# A minibinder against a GFA family protein from Ruegeria

The surface this binder covers on its target, a GFA family protein from Ruegeria, consists of an exposed strand, a hydrophobic patch and the loops beside them. The 64-residue binder starts with two strands laid against it and a helix alongside. Structures and binding effects alike are computed, not measured.

Target: MSCVTCHCDSCRRQCAAPMTTYFGVRDGQWCWTGEAPKTFNSSPGVERCFCPNCGTPISFRSQSMSDVLHLYVATLEDPNQLEPTLHVAHEEKLHWLKLGDDLPTCIGPDYTKVQPLP

Starting binder: QHGGYYFSYAIFKVKRGPPKKQRKLSKKEKKAAKAFLKAQGIDPKEIDNYDFLFIRPRRRRRHQ

Predicted complex (target, then binder):
Amino acid sequence: MSCVTCHCDSCRRQCAAPMTTYFGVRDGQWCWTGEAPKTFNSSPGVERCFCPNCGTPISFRSQSMSDVLHLYVATLEDPNQLEPTLHVAHEEKLHWLKLGDDLPTCIGPDYTKVQPLP
Amino acid sequence: QHGGYYFSYAIFKVKRGPPKKQRKLSKKEKKAAKAFLKAQGIDPKEIDNYDFLFIRPRRRRRHQ
């Protein structure tokens, strides 16, 4: 199960935050226990979900990883249950954001390579 | 805020790996986790072999 911190502009805008952390799950790993969240297309090939009652960003799905649902760690009942292992889209990081970790970084959002790429 | 009783949850299972801190599930969460395992063809008695993650949209009226 992947867990990454993303610095891309799209994730920043959806979450209104300088960065966000998400994890990926495949079919058979998850279900909605009540009504499903509301979906919208934020850009070609990207669906995002949010709670229509409180506005909370919940998830996104990209056509490039169509079998994976990405869920935001900040919405976990216990956000400390998962820790990110990689920074993605690091070239888009806000320069004033100073982070104290030394996790690997990669260019672009593609975390499917276990090792960081230049 | 809305009435506070509407929820959307995602539940997913991960086989237990190396030791790490685990949040104690509420009675409602345990019931949902067991139902999810049963729907996957897994005996609910195996619940302790898995970690579960739950998401929580904001619920103002229950906690604040």
């Amino acid at each position: 199960m992947s867990c990454v911190t993303c610095h891309c502009d799209s994730c920043r805008r959806q979450c209104a935050a300088p960065m966000t952390t998400y994890f990926g799950v495949r079919d058979g790993q998850w279900c909605w226990t009540g009504e499903a969240p509301k979906t919208f297309n934020s850009s070609p090939g990207v669906e995002r979900c949010f709670c229509p009652n409180c506005g909370t960003p919940i998830s996104f799905r990209s056509q490039s990883m169509s079998d994976v649902l990405h869920l935001y760690v900040a919405t976990l009942e216990d956000p400390n249950q998962l820790e990110p292992t990689l920074h993605v889209a690091h070239e888009e990081k806000l320069h004033w954001l100073k982070l104290g970790d030394d996790l690997p970084t990669c260019i672009g959002p593609d975390y499917t390579k276990v090792q960081p790429l230049p | 805020q809305h009435g506070g009783y509407y929820f959307s949850y995602a539940i997913f299972k991960v086989k237990r790996g190396p030791p790490k801190k685990q949040r104690k599930l509420s009675k409602k969460e345990k019931k949902a986790a067991k139902a999810f395992l049963k729907a996957q063809g897994i005996d609910p008695k195996e619940i302790d072999n898995y970690d579960f993650l739950f998401i929580r949209p904001r619920r103002r009226r229950r906690h604040q």

The binder's first strand pairs with the target around Q29 and C31, and its second runs along target T75 and E77. Every swap is in the binder, and each variant is compared with the current lead, initially the starting design.

## The first strand and flanking loops

Think of Y6N+Y9E+R23A as a predicted downgrade to binding. Binder Y9 had a backbone hydrogen bond with target T33, R23 lay against target E77 and D78, and Y6 had no steady partner. The variant cannot be placed with confidence, so no one swap can be blamed.

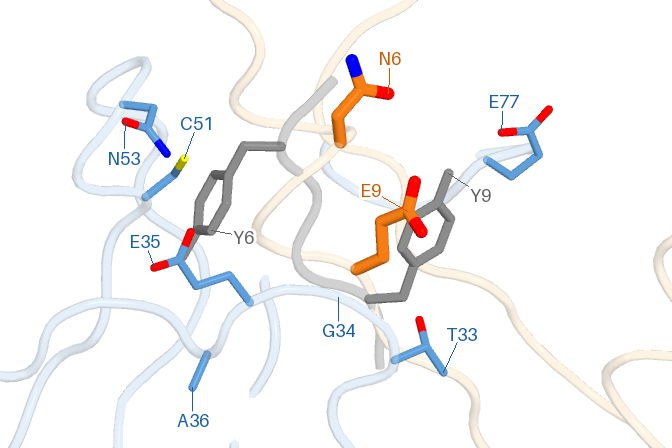
Y9E and Y6N near target T33, E35 and N53, with old side chains gray, new ones orange and target residues blue. Dashes in these pictures mark polar contacts in a single prediction; the text goes by what most predictions agree on, which may be fewer bonds.

I11R is predicted to destabilize the complex. The isoleucine rested on target T33 while its backbone paired with target C31. With arginine there is no reliable pose; perhaps a long, charged side chain suits this strand pairing poorly.

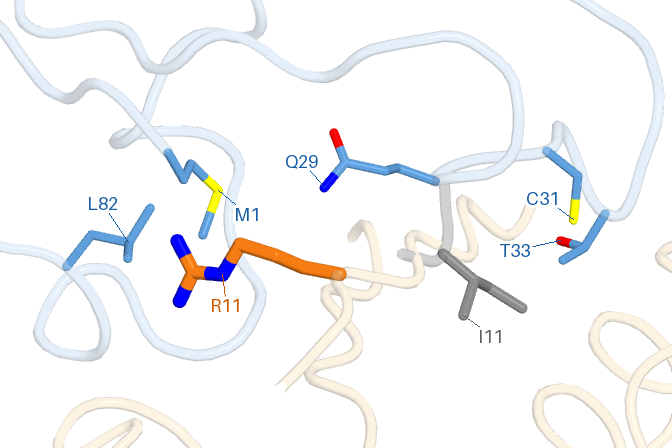
I11R, laid onto the earlier design's pose, near target Q29, C31 and T33.

Predicted affinity after R58H is about the same. Histidine leans on target C54 just as arginine did, suggesting that this contact needs no full positive charge.

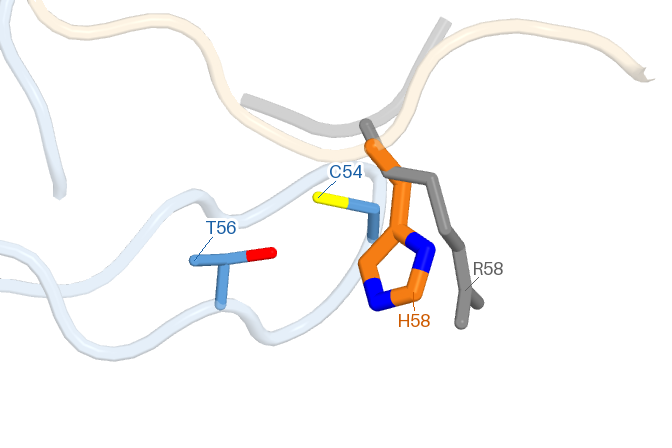
R58H beside target C54 and T56.

H2K+R59E is a neutral change in the model. Binder position 2 leaves target N53, and reversing the charge at 59 removes a salt bridge to target E77, while binder I55 picks up target L76. The lost contacts look dispensable, or are compensated. The starting design remains the lead.

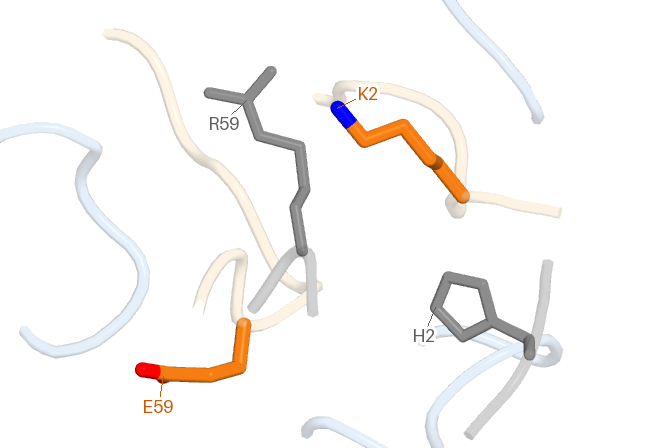
H2K+R59E, with the old binder laid onto the new pose and no target residue close enough to draw.

Y6R+S8A+K20V is expected to stabilize the complex, and becomes the current lead. None of the old residues had a steady contact. Now R6 grazes target T33, A8 grazes target C31, and V20 offers a hydrophobic side chain to target L82. Next door, binder K21 forms backbone hydrogen bonds with target Q81. Anchoring this loop may explain the gain, though the swaps cannot be separated.

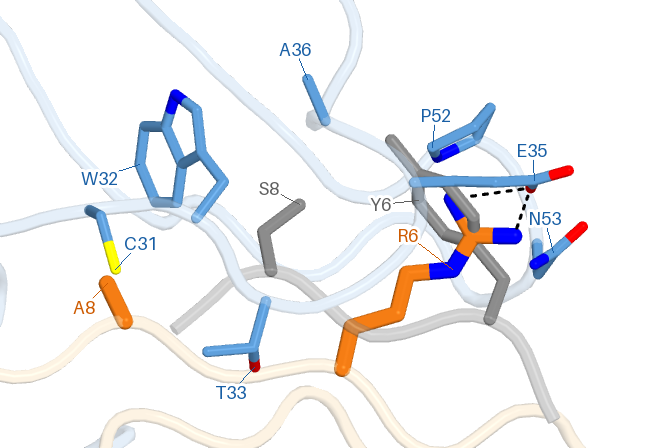
S8A and Y6R near target C31, T33 and E35, with the old binder laid onto the new pose.

Computed affinity after F7Y+I11L+R23L is reduced. Y7 turns a glancing contact into backbone hydrogen bonds with target T33, and L11 keeps the backbone link to target Q29 that I11 has in this lead. L23, however, cannot make arginine's hydrogen bond to target Q81 and no longer reaches target E77, which may outweigh those new bonds.

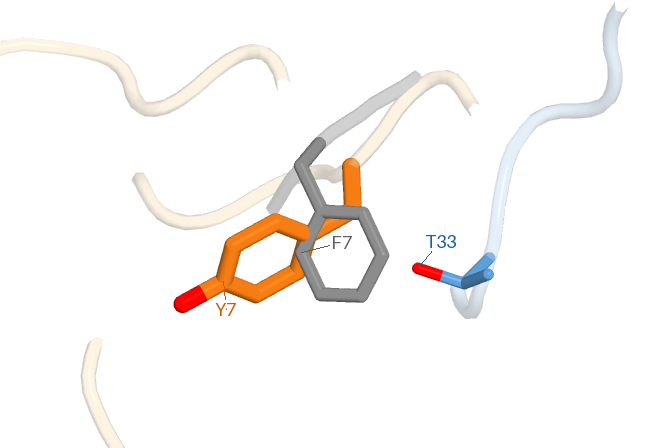
F7Y beside target T33.

## The second strand and its neighbours

Count F54S as a predicted step down. Either residue pairs with target E77 through the backbone, but binder F52 loses its hydrogen bond to target Q81 and R58 comes off target C54. The phenylalanine may support the strand's shape from within the binder.

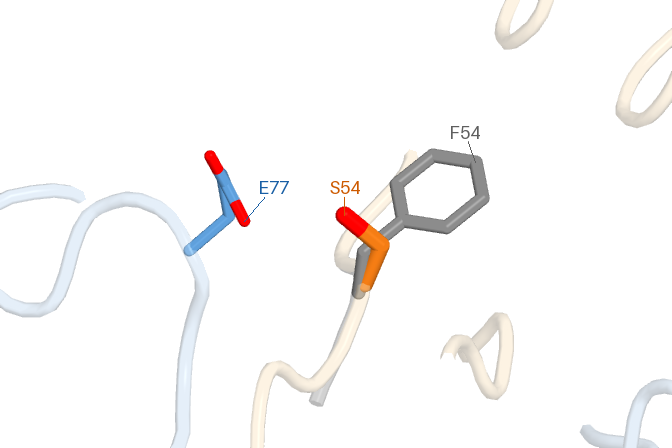
F54S beside target E77.

With F7L+I55H, the modelled complex is less stable. L7 goes from brushing the target's strand to sitting on target W32 and I58. H55 hydrogen bonds to target T75 but gives up isoleucine's contacts with target L71 and L76, and binder P57 leaves target C51. A polar ring is plausibly a poor match for those leucines.

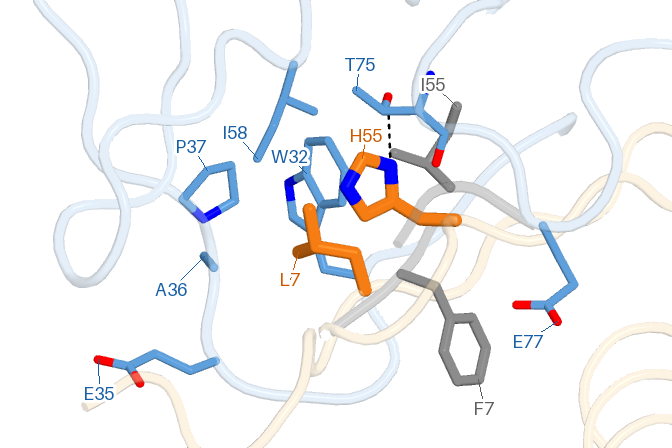
I55H and F7L among target W32, I58 and T75.

Affinity after R56L+P57L is predicted to fall. L57 keeps proline's partners, target C51, T56 and I58. L56 keeps the backbone bond with target T75 but cannot form arginine's salt bridge to target E77. Binder R23 takes over that bridge while releasing target D78 and its hydrogen bond to target Q81, apparently a poor exchange.

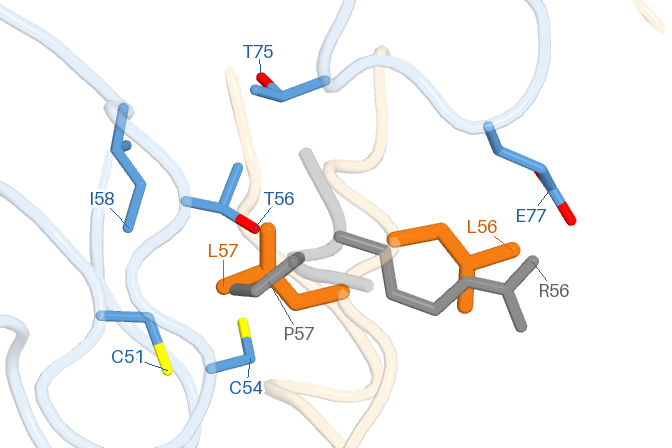
P57L and R56L near target C51, T56, I58 and E77.

V20L+F54Y also reads as a downgrade in the model. The direct contacts persist, L20 on target L82 and Y54 paired with target E77. Yet binder K21 loses its backbone pairing with target Q81, and R23 again trades target D78 and the Q81 hydrogen bond for a bridge to E77. Even conservative swaps seem able to disturb this loop.

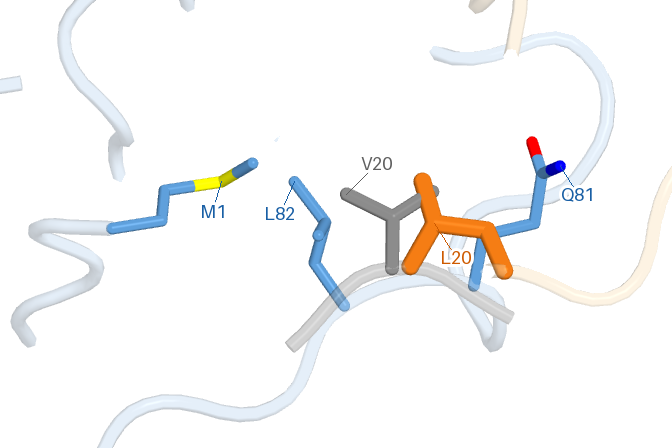
V20L near target M1, Q81 and L82.

## The helix, loops and hydrophobic patch

P19L+Q22R+E29Q leaves the predicted stability essentially unchanged. Binder position 19 still only skims the target, and 22 loses a faint touch on target Q81. The glutamine at binder 29 replaces a like-charge approach to target E77 with a hydrogen bond. That sounds favorable, but binder R23 also exchanges its hydrogen bond to target Q81 for a salt bridge with target D78, and no net gain emerges. The lead stays.

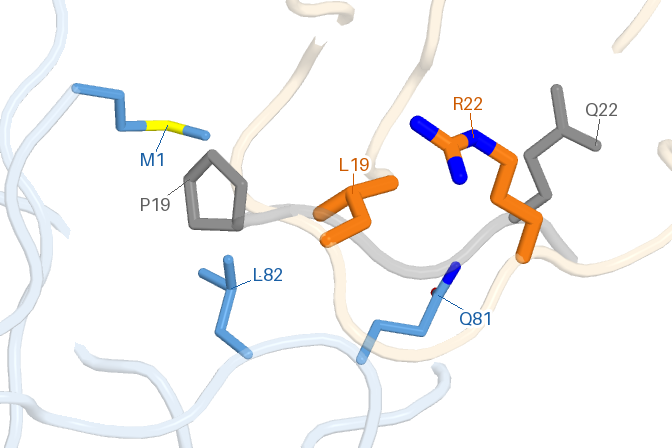
P19L and Q22R near target M1, Q81 and L82.

Expected affinity after R6K+A8L+F52N drops sharply. Binder R6 and A8 were in light contact with target T33 and C31, and F52's backbone bonded to target Q81. No trustworthy pose remains. Leucine may crowd position 8, or the binder may need the aromatic ring at 52; this variant cannot tell us.

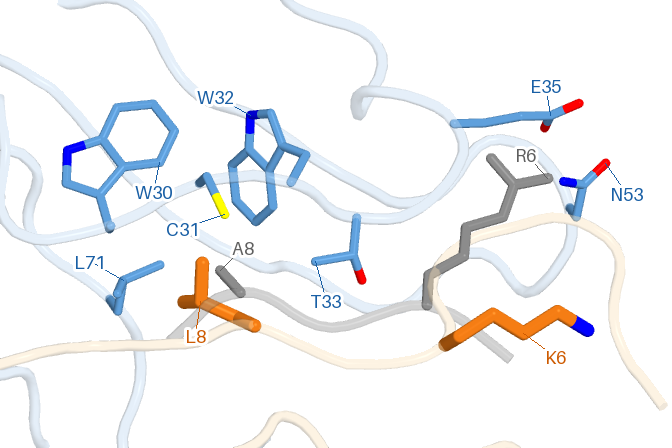
A8L and R6K near target C31, W32 and T33.

Think of I11F+E29D+I55M as a loss for modelled binding. F11 adds packing on target Q29, D29 retains the like-charge approach to target E77, and M55 covers target L71, T75 and L76 as isoleucine did. These contacts explain little, although binder R23 and F52 both lose hydrogen bonds to target Q81.

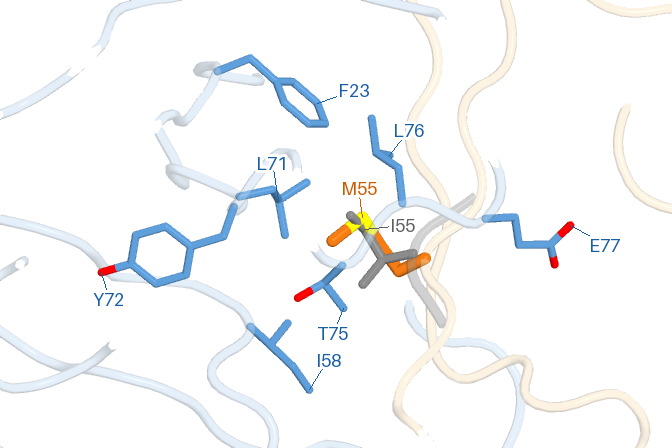
I55M among target L71, T75 and L76.

F12V stabilizes the predicted complex and becomes the current lead. Phenylalanine pressed on target M1, F23 and V25, whereas valine only brushes target V25, Q29, W30 and L71. Binder V20 leaves target L82, but V14 now meets target L117 and K15 pairs with target P118. The smaller, strand-favoring residue may let the binder settle against the target's C-terminus.

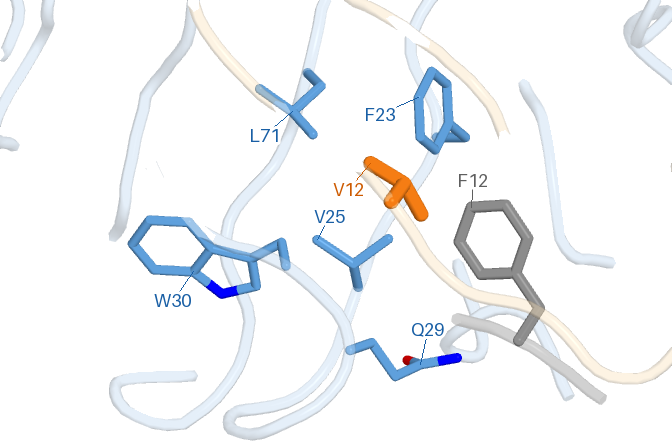
F12V near target F23, V25, W30 and L71, with the old binder laid onto the new pose.

## Along both strands

Predicted affinity after F54P is reduced. The backbone bond with target E77 survives and binder P57 gains one to target T56, but K15 stops packing on target P118 and R23 loses its hydrogen bond to target Q81. As with serine and tyrosine here, the losses appear elsewhere, consistent with F54 having a structural role.

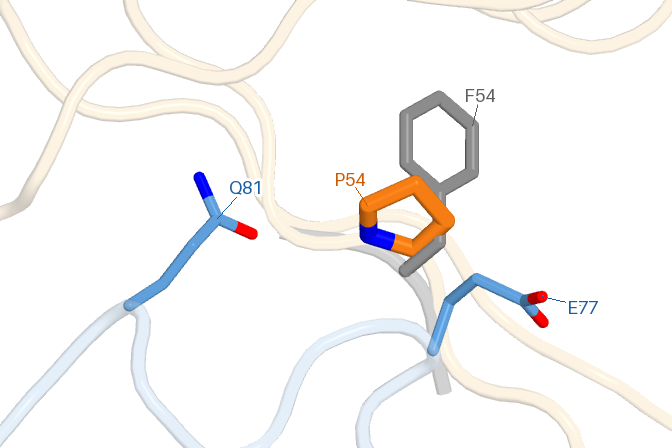
F54P beside target E77 and Q81.

Y9E+I55V is an upgrade in the model, and takes over as the current lead. E9 gives up tyrosine's packing on target P37 and C51 but adds a backbone hydrogen bond to target T33, while binder A8 loses one. V55 keeps target I58 and L71 and releases T75 and L76. Binder Y5, R6 and F7 all engage target E35, suggesting that the loop reseats. Neither swap is isolated, but Y9E, also present in the first variant, is evidently tolerable in this setting.

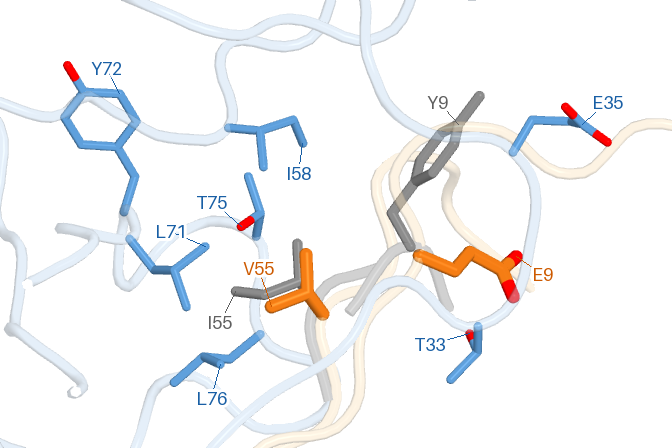
Y9E and I55V near target T33, E35, I58 and L71.

E9R+F36V+L53V is predicted to destabilize the complex severely. R9 still pairs with target T33 and adds target G34, while the binder loop rearranges around target E35. V36 loses phenylalanine's hold on target Q29 and W30, and V53 loses leucine's on target F23 and Q81. Shrinking both hydrophobic side chains is a plausible cause, though the charge reversal may contribute.

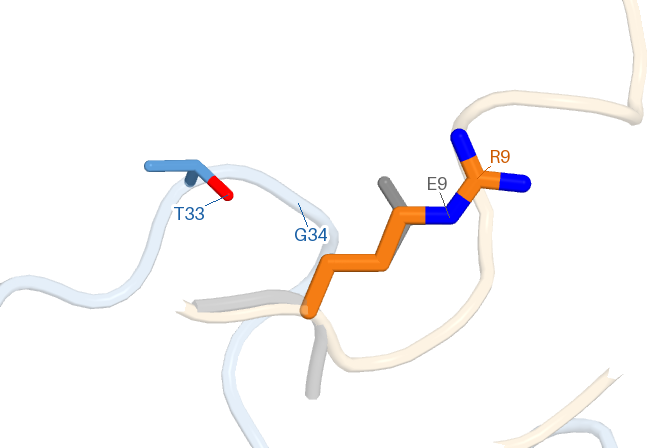
E9R beside target T33 and G34.

## What this surface asks of a binder

The best design carries Y6R+S8A+K20V, F12V and Y9E+I55V. It is predicted to bind far better than the start, with a confidently modelled interface.

Final binder: QHGGYRFAEAIVKVKRGPPVKQRKLSKKEKKAAKAFLKAQGIDPKEIDNYDFLFVRPRRRRRHQ

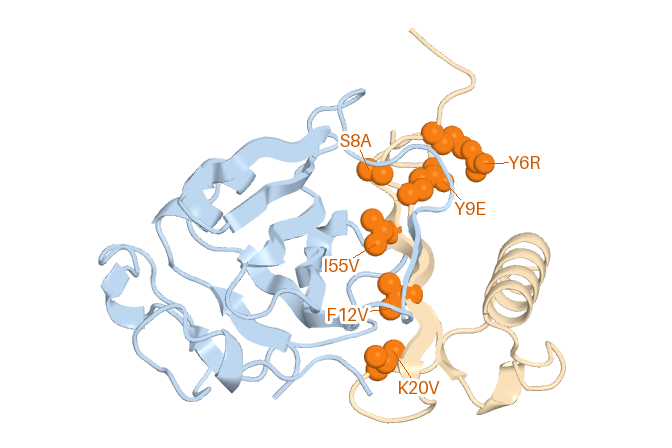
The whole final complex, with the target pale blue, the binder pale orange and side chains that differ from the start as orange spheres.

The predictions favor extensive backbone pairing: binder residues 6 to 13 along target E35, T33, C31 and Q29, binder 54 and 56 with target E77 and T75, and binder 15 and 21 with target P118 and Q81. They favor compact hydrophobic side chains at binder 8, 11, 12 and 55, with the clearest evidence for valine at 12. Larger ones appear useful at binder 36, against target W30, and at 53, against target F23, though these were changed only together. Phenylalanine is preferred at binder 54, and arginines at 23 and 56 suit the polar, acidic stretch of target E77, D78 and Q81.

The modelled results argue against arginine at binder 11, replacing F54 and, more tentatively, histidine at 55 or bulk at 8. Losing hydrogen bonds to target Q81 often accompanies weaker predicted binding, whereas binder positions 2, 58 and 59 appear forgiving.